# An antibody Fv against a Microviridae nonstructural protein

The surface covered by this binder comprised a helix, several strands and their adjoining loops, with many aromatic and aliphatic side chains exposed among polar ones. It belonged to a nonstructural protein from Microviridae, possibly a single domain of it. The binder was an antibody Fv, made of heavy-chain (HC) and light-chain (LC) variable domains.

Target sequence: MITPMFCVYDITANLFGAPFLATNAPVAIRQFQQELTNEQVSGPMQTHPQDFKLFEVAVFNNEHGRILPHDQPLFLYQGSAKN

Starting binder: VH: EVQLQQSGPELVKPGASVKMSCKASGYHTFLSQIHWVKQKPGQGLEWIGYINLDTGNTKYNEKFKGKATLTSDKSSSTAYMELSSLTSEDSAVYYCARDTNMDYWGQGTLVTVSA VL: DIVMTQSPATLSVTPGDRVSLSCRASQSVSYYFHWYRQKSHESPRLLIKYAIVLESGIPSRFSGSGSGSDFTLSINSVEPEDVGVYYCQNSKSYPLTFGSGTKLEIK

Here is the predicted structure of the unmutated complex.
Amino acid sequence: MITPMFCVYDITANLFGAPFLATNAPVAIRQFQQELTNEQVSGPMQTHPQDFKLFEVAVFNNEHGRILPHDQPLFLYQGSAKN
Amino acid sequence: EVQLQQSGPELVKPGASVKMSCKASGYHTFLSQIHWVKQKPGQGLEWIGYINLDTGNTKYNEKFKGKATLTSDKSSSTAYMELSSLTSEDSAVYYCARDTNMDYWGQGTLVTVSA
Amino acid sequence: DIVMTQSPATLSVTPGDRVSLSCRASQSVSYYFHWYRQKSHESPRLLIKYAIVLESGIPSRFSGSGSGSDFTLSINSVEPEDVGVYYCQNSKSYPLTFGSGTKLEIK
């Protein structure tokens, strides 16, 4: 099975966070949007959502244990400042 | 506010070259791609290629290799497209657009190639 | 190259109608697929990204469905400002390709 792999990029830190898997890009986008608006947490993603971008960086093949990186990270979504 | 500001219209003769610009502003441009799209009058959209504003890496539609040359200036966040050996088939509006999902578009640059 | 086939070519409707625009890819593009609207004398505007994700600032009357090779853009109650040409786009593989467009008109 081939599963896409994603990272959140922190613009202020200039670093990608730990990679994670999701079923597909729309699911990852939804999960990212939900985390940015999560009222139970008050971390940087919730206080400064505009500083975070979601990228798809690779796919994972679970039959062979292989990570196949994309030629370039694929931009999916950027947080927006809260009003 | 995200803006892609394109250079003004061009009236050029066959055989000449033209270079147009697309200035990106209002967002963090790390790994940002600028895509170029051709639209002939009354016709649909055709992808030319992209340039990554951060790395300078390009990808071209094979159909436009030798016709279009994409460059950028990272310090000004500006992408450029040069069209060479112009013919009437090159008369079109040329758009720049941000990233693969083209979530923001410039206003377009009209190129008219007049015999 | 992945060929994107849109239908119908033209759609004439009355305000308030529910409409659906179809786009079929010649090969699977999974969810790497987008919808745009171009109003007369304007640049295209992204409506739906990754097949089903509504772009920020786009009215909720717009929705996208489908995955793989068959996609639908729906407008649940057409407004006069929705006139224009709608394009679908493959972003799964290069070259990126667009459909030929569906022109939406008000009767």

All structures and outcomes here were computed rather than measured. Numbering runs sequentially along each chain and follows no antibody convention. Binder residues carry HC or LC, and unprefixed residues belong to the target. Each design was made from, and compared with, the best design so far.

## The HC loops and Q72

Design 1 swapped HC F to L at position 30, HC Y to W at 50, HC T to S at 100 and LC I to F at 52. According to the structural model, binding decreased sharply. HC F30 had rested against both Y9 and F16, whereas leucine reached only Y9. HC W50 packed on Q72 without tyrosine's hydrogen bond, HC S100 only grazed L74, and LC F52 kept the contact with P26. Several small losses probably added up, and the starting binder was retained.

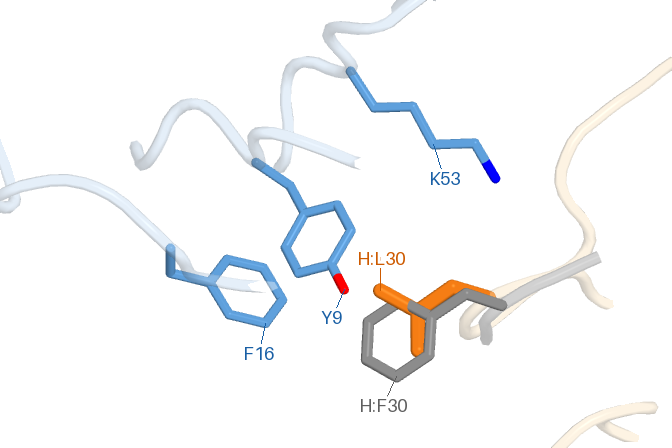
HC F to L at position 30 beside Y9, F16 and K53, with the old side chain gray, the new one orange and target residues blue. Only one of the repeated predictions is pictured each time, with dashes for its possible hydrogen bonds; only those that persist from model to model count as bonds in the text.

Design 2 combined HC F to L at position 30, HC Y to R at 50, HC D to N at 99 and LC I to H at 52. Once these swaps were introduced, the predicted interaction weakened greatly. The old residues had touched Y9, F16, Q72, F75 and P26, but the variant could not be placed reliably on the target, so no particular contact could be blamed.

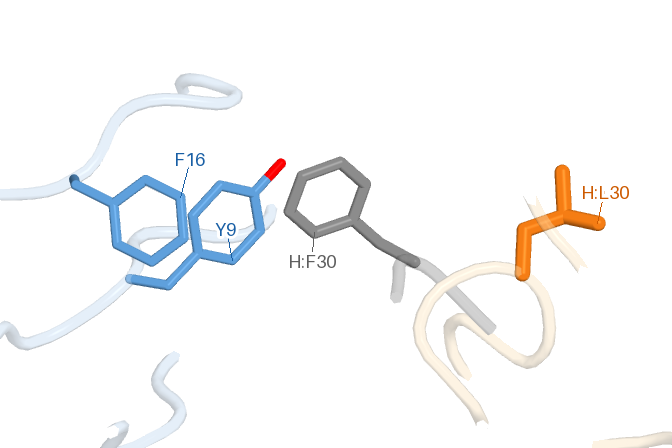
HC F to L at position 30 near Y9 and F16, with the variant laid onto the earlier design's pose.

Design 3, with HC Y to N at position 50 and HC D to S at 103, showed essentially unchanged predicted binding. The short HC N50 lost the hydrogen bond to Q72, and HC 103 stayed marginal to F75. Elsewhere, HC K59 gained a salt bridge to D71 and LC K49 a hydrogen bond to the L76 backbone, while HC R98 approached the like-charged K53 and LC Y32 left L74. Gains and losses may have cancelled, and neither swap was kept.

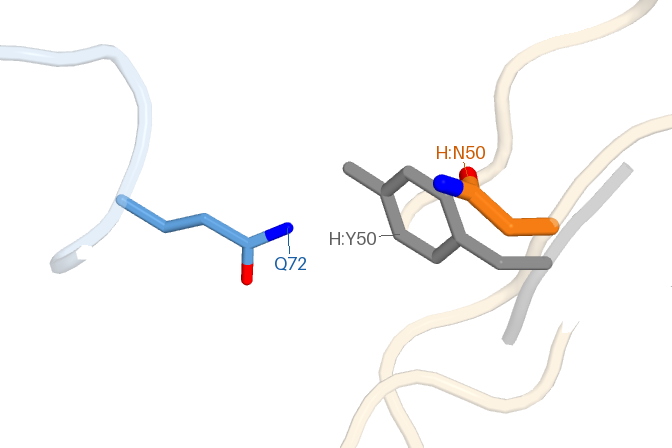
HC Y to N at position 50, shown with Q72.

## The strands and their charged residues

Design 4 swapped HC Y to F at position 50, LC Y to M at 32, LC Y to F at 50 and LC I to T at 52. With these applied, predicted binding went down. Removing three tyrosine hydroxyls removed three hydrogen bonds: HC 50 to Q72, LC 32 to E56 and LC 50 to the F75 backbone. The replacements still packed, although LC T52 scarcely reached P26. Since design 3 had tolerated losing the Q72 bond, the LC changes seemed the likelier cause.

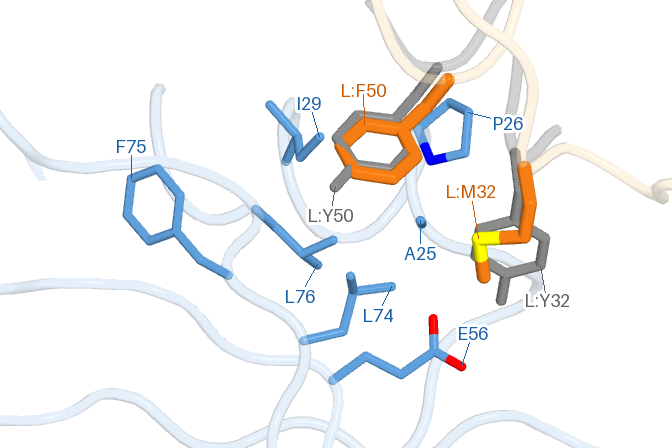
LC Y to F at position 50 and LC Y to M at 32, among I29, E56, L74, F75 and L76.

Design 5 swapped HC H to D at position 28 and HC D to E at 99. According to the model, binding increased. HC D28 preserved histidine's packing on I11 and backbone hydrogen bond to K53, and added packing and a salt bridge with that lysine. HC E99 lay against F75 as aspartate had, while HC L31 left F55. The new charge pair was a plausible explanation, though the longer glutamate may also have contributed. This became the best design so far.

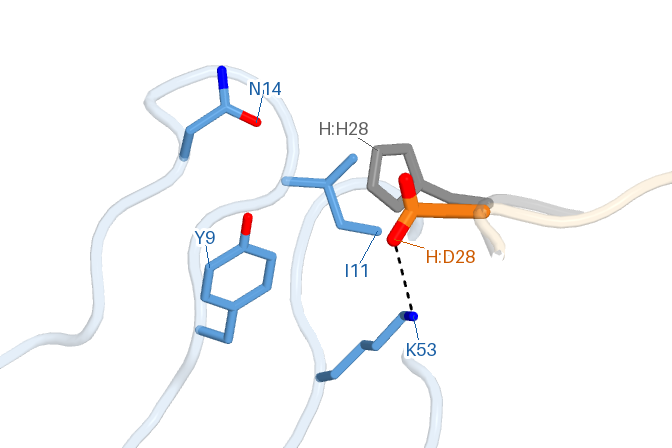
HC H to D at position 28, with Y9, I11, N14 and K53.

Design 6 combined HC N to L at position 52, LC Y to D at 31, LC Y to K at 32 and LC K to F at 49. Once they were introduced, the modelled interaction strengthened. LC K32 replaced tyrosine's hydrogen bond to E56 with a salt bridge and still packed on L74. LC D31 traded packing on N24 for a hydrogen bond to the A25 backbone. Aspartate suits the start of a helix, where backbone NH groups lack partners.

LC F49 settled against I29 and Y77, a nonpolar patch where lysine had made only slight contact, and HC L31 picked up F16 and F55. These gains apparently outweighed the loss of hydrogen bonds to Q72 from HC 52 and HC Q33. All four swaps were carried forward.

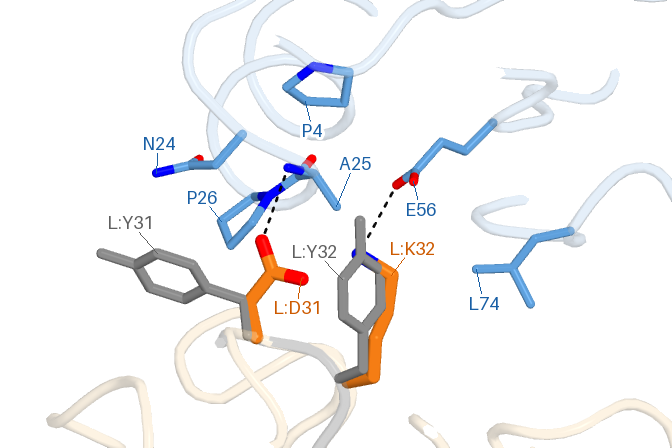
LC Y to K at position 32 and LC Y to D at 31, with N24, A25, P26, E56 and L74.

Design 7, carrying HC D to T at position 28, HC F to Y at 30, LC D to E at 31 and LC Y to F at 50, showed much poorer predicted binding. HC T28 could not form the K53 salt bridge, HC Y30 lost F16, and LC F50 lacked the hydroxyl that had bonded to F75. LC E31 kept its charge, but the extra methylene came with loss of the A25 bond and an approach to the like-charged E56. Design 6 remained the best design so far.

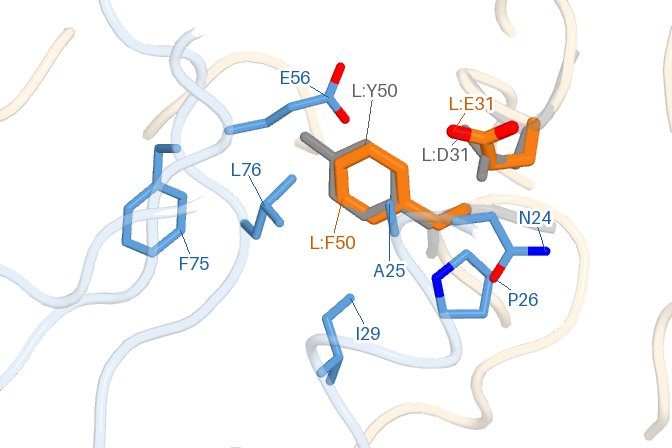
LC Y to F at position 50 and LC D to E at 31, near A25, P26, E56 and F75.

Design 8 swapped HC F to E at position 30, HC Y to T at 50, LC K to N at 32 and LC Y to F at 50. With these applied, predicted binding fell steeply. HC E30 gave up phenylalanine's packing on Y9 and F16, and HC T50 lost an already faint contact with Q72. The short, neutral LC N32 forfeited the E56 salt bridge, and the LC 50 bond to F75 disappeared again. Both chains had lost likely anchors.

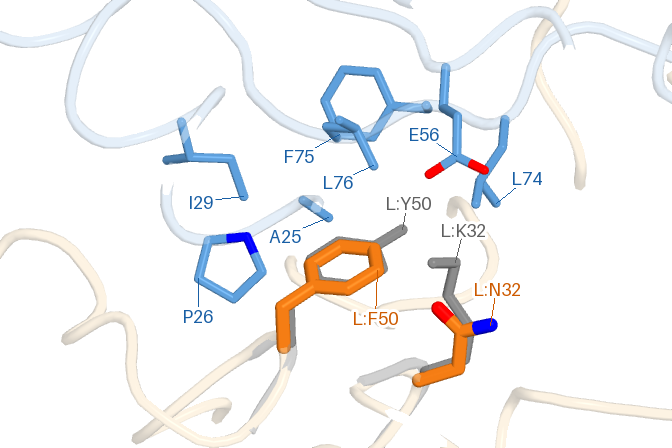
LC Y to F at position 50 and LC K to N at 32, beside E56, L74, F75 and L76.

## The helix and its neighbours

Design 9 made four LC swaps: D to S at position 31, F to W at 49, Y to V at 50 and I to L at 52. According to the model, binding decreased greatly. The old residues had covered A25, P26, I29 and the strand from L74 to Y77. Valine could hardly span what LC Y50 had, but this remained conjecture because no dependable pose emerged.

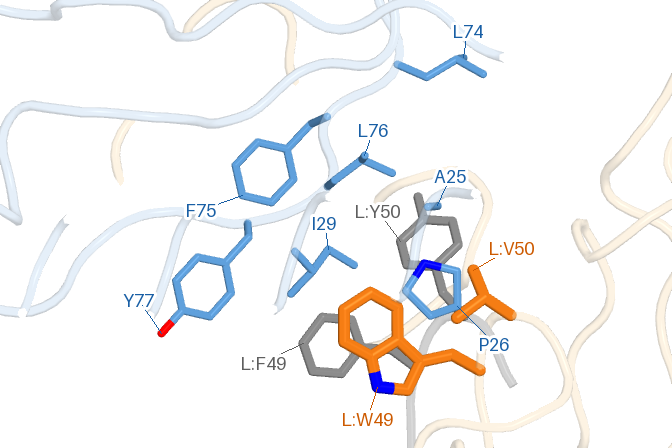
LC Y to V at position 50 and LC F to W at 49, with P26, I29, F75, L76 and Y77.

Design 10 combined HC F to L at position 30, HC L to D at 31, LC D to A at 31 and LC I to F at 52. Once they were introduced, the predicted interaction weakened sharply. HC L30 again missed F16. HC L31 had nestled among F16, F55 and P73, a setting ill suited to a charge, and aspartate only brushed F16. LC A31 lost the A25 bond, while LC F52 added nothing beyond P26.

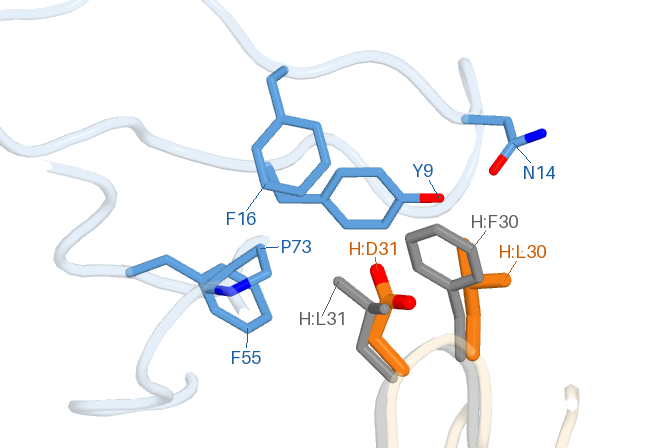
HC F to L at position 30 and HC L to D at 31, among Y9, F16, F55 and P73.

Design 11, with HC E to Q at position 99, LC D to F at 31, LC K to L at 32 and LC I to L at 52, showed poorer predicted binding. HC Q99 and LC L52 preserved their contacts. LC F31 packed on N24 and P26 without bonding to A25, and LC L32 lost the E56 salt bridge and most contact with L74. Nonpolar side chains seemed poor substitutes for these two polar links.

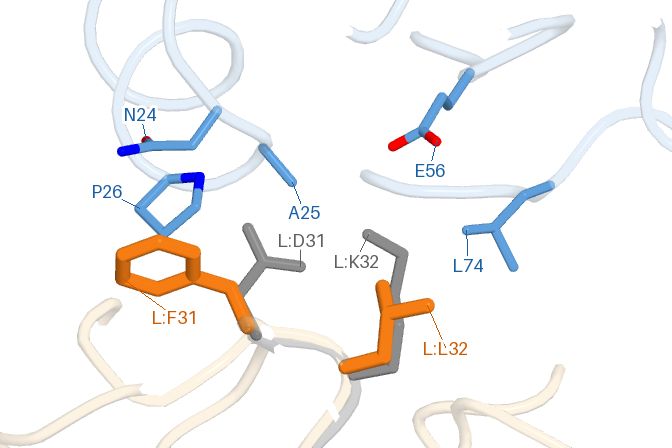
LC D to F at position 31 and LC K to L at 32, with N24, A25, P26, E56 and L74.

Design 12 swapped HC L to R at position 52, HC N to A at 101, LC D to Y at 31 and LC F to K at 49. With these applied, predicted binding went down. HC R52 gained a hydrogen bond to Q72, and LC K49 one to the L76 backbone. These apparently did not repay the loss of the LC 31 bond to A25 and the LC 49 packing on I29 and Y77. HC A101 shed only faint contacts.

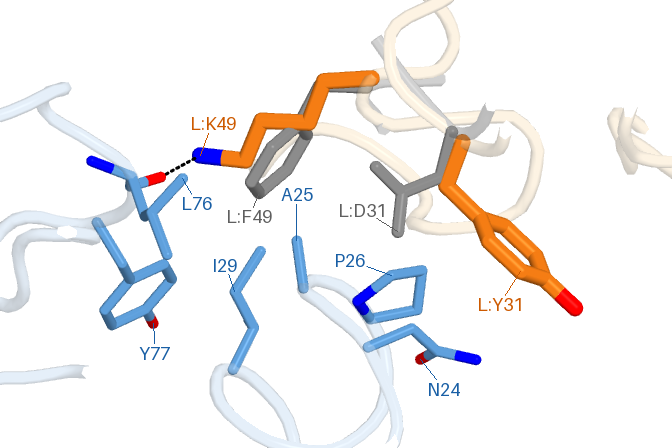
LC D to Y at position 31 and LC F to K at 49, near A25, I29, L76 and Y77.

## Around F75 and P26

Design 13 swapped HC E to I at position 99 and LC I to M at 52. According to the model, binding decreased steeply. LC M52 still packed on P26, but HC I99 lost glutamate's contact with F75, and LC Y50 slipped off L74. An aromatic neighbour thus did not guarantee a fit for a hydrophobic residue, perhaps because isoleucine branches close to the backbone.

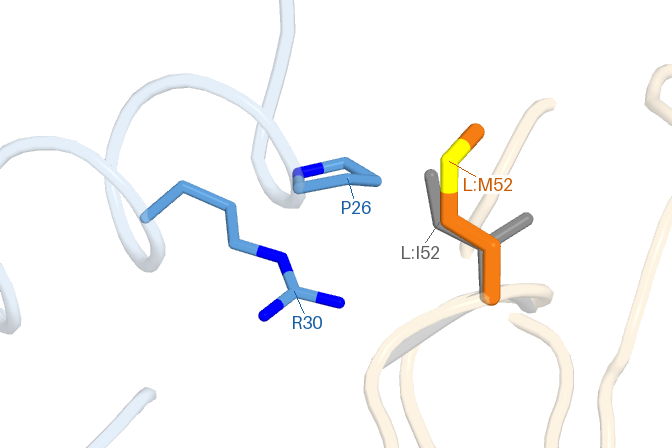
LC I to M at position 52, with P26 and R30.

Design 14 paired HC E to V at position 99 with HC N to F at 101. Once both were introduced, the modelled interaction weakened greatly. HC V99 still packed on F75, and HC F101 lay against F75 and L76, which asparagine had only skimmed. LC F49 lost I29, possibly through crowding, but the contacts did not explain so large a decline.

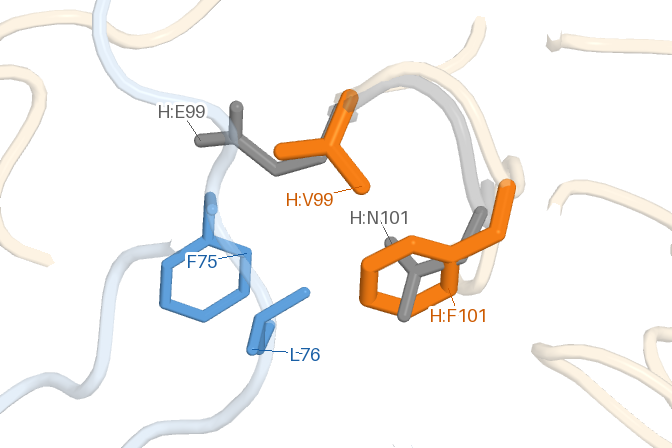
HC N to F at position 101 and HC E to V at 99, beside F75 and L76.

Design 15, with HC N to L at position 101 and LC D to G at 31, showed far poorer predicted binding. HC L101 gained packing on L76, but LC G31 had no side chain to hold A25 or P26. HC T100, LC K32 and LC Y50 all came away from L74, suggesting a wider loosening of the interface.

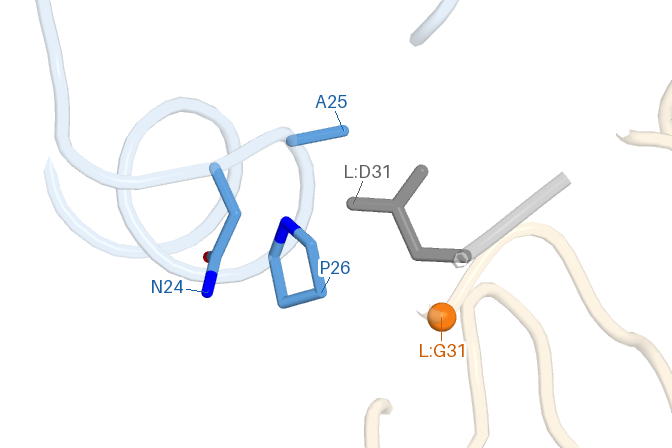
LC D to G at position 31, with N24, A25 and P26.

Design 16 restored two starting residues, swapping HC E to D at position 99 and LC D to Y at 31. With these applied, predicted binding fell sharply. LC Y31 returned to N24 and P26 at the expense of the A25 bond. HC D99 still packed on F75, so any cost of shortening it was not apparent from the contacts.

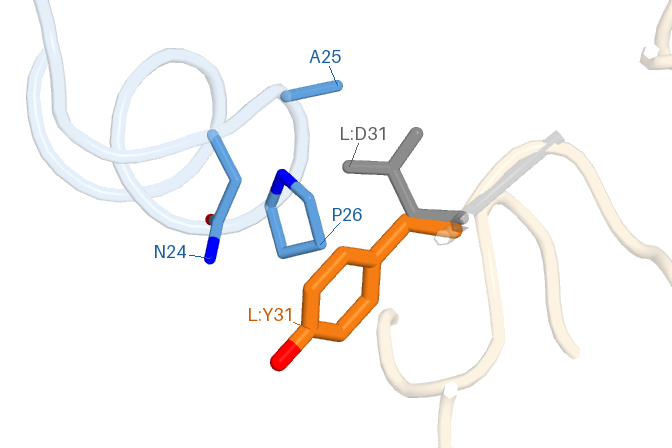
LC D to Y at position 31, beside N24, A25 and P26.

Design 17 swapped HC E to Q at position 99 and LC D to Q at 31. According to the model, binding decreased. HC Q99 kept F75, but LC Q31 packed on N24 and P26 without bonding to A25. Together with design 7, this suggested that polarity alone was insufficient at LC 31 and that aspartate's short reach mattered. Design 6 still stood.

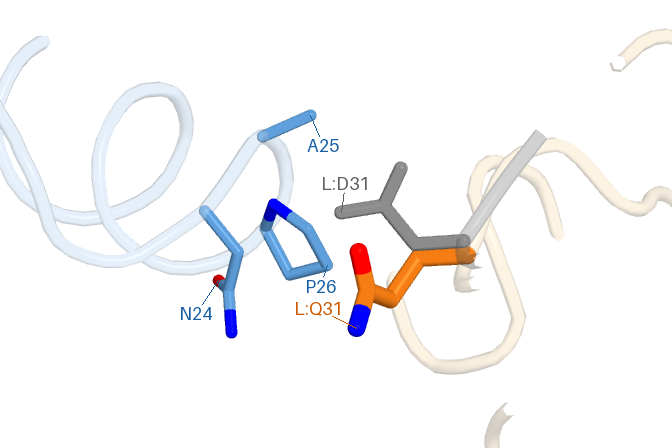
LC D to Q at position 31, near N24, A25 and P26.

Design 18 combined HC R to K at position 98, HC T to M at 100, HC N to S at 101 and LC I to E at 52. Once they were introduced, the predicted interaction strengthened. LC E52 kept the packing on P26 and also engaged R30 through packing, a backbone hydrogen bond and a salt bridge, which no other modelled residue there had done. HC M100 packed on L74 as threonine had, HC K98 and HC S101 made no lasting target contact, and HC L31 left F16. The R30 pairing was the likeliest benefit, although it was never tested alone. All four swaps were kept.

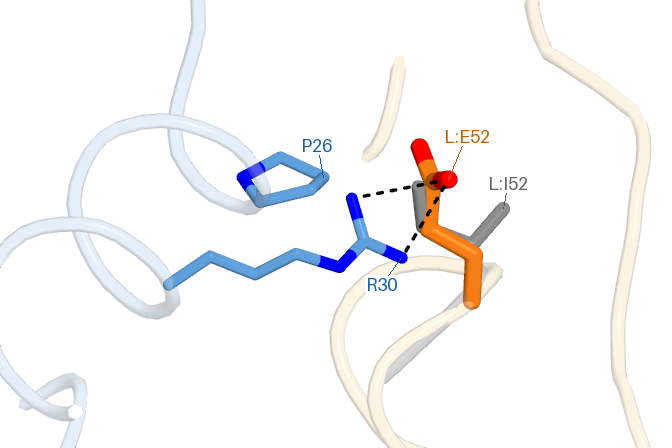
LC I to E at position 52, with P26 and R30.

## What this target wants from a binder

Design 18, which included the swaps from designs 5 and 6, was the best overall. Its interface was modelled with confidence, and its predicted binding was far better than the starting binder's.

Final binder: VH: EVQLQQSGPELVKPGASVKMSCKASGYDTFLSQIHWVKQKPGQGLEWIGYILLDTGNTKYNEKFKGKATLTSDKSSSTAYMELSSLTSEDSAVYYCAKEMSMDYWGQGTLVTVSA VL: DIVMTQSPATLSVTPGDRVSLSCRASQSVSDKFHWYRQKSHESPRLLIFYAEVLESGIPSRFSGSGSGSDFTLSINSVEPEDVGVYYCQNSKSYPLTFGSGTKLEIK

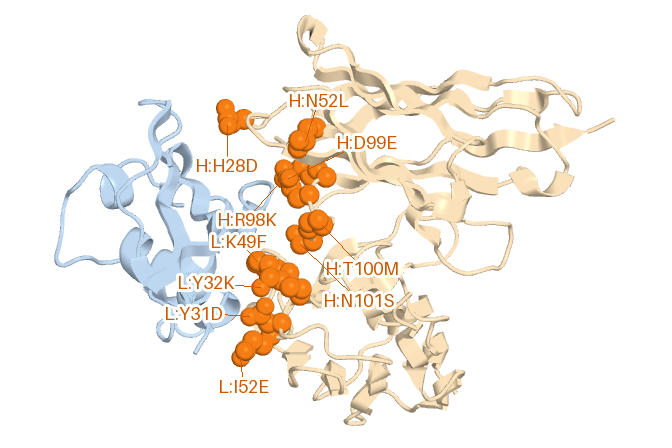
The whole final complex, with the target pale blue, the binder pale orange and side chains that differ from the start as orange spheres.

The predictions favored a nonpolar contact surface supported by three complementary charges: HC D28 for K53, LC K32 for E56 and LC E52 for R30. They also favored two hydrogen bonds to the target backbone, from the short LC D31 to A25 and from the LC Y50 hydroxyl to F75.

For packing, they favored aromatic rings at HC 30 against Y9 and F16 and at LC 49 against I29 and Y77, with phenylalanine preferred at both. HC L31 covered F55 and P73, HC M100 covered L74, LC V53 met P26 and I29, and the unbranched HC E99 lay against F75. Hydrogen bonds to Q72 appeared dispensable.

The predictions disfavored designs that replaced HC F30, LC D31, LC K32 or LC Y50, put a charge at HC 31, shortened or branched HC E99, or added hydrophobic bulk at HC 101. Because every design changed several positions, these preferences were inferred from combinations of swaps.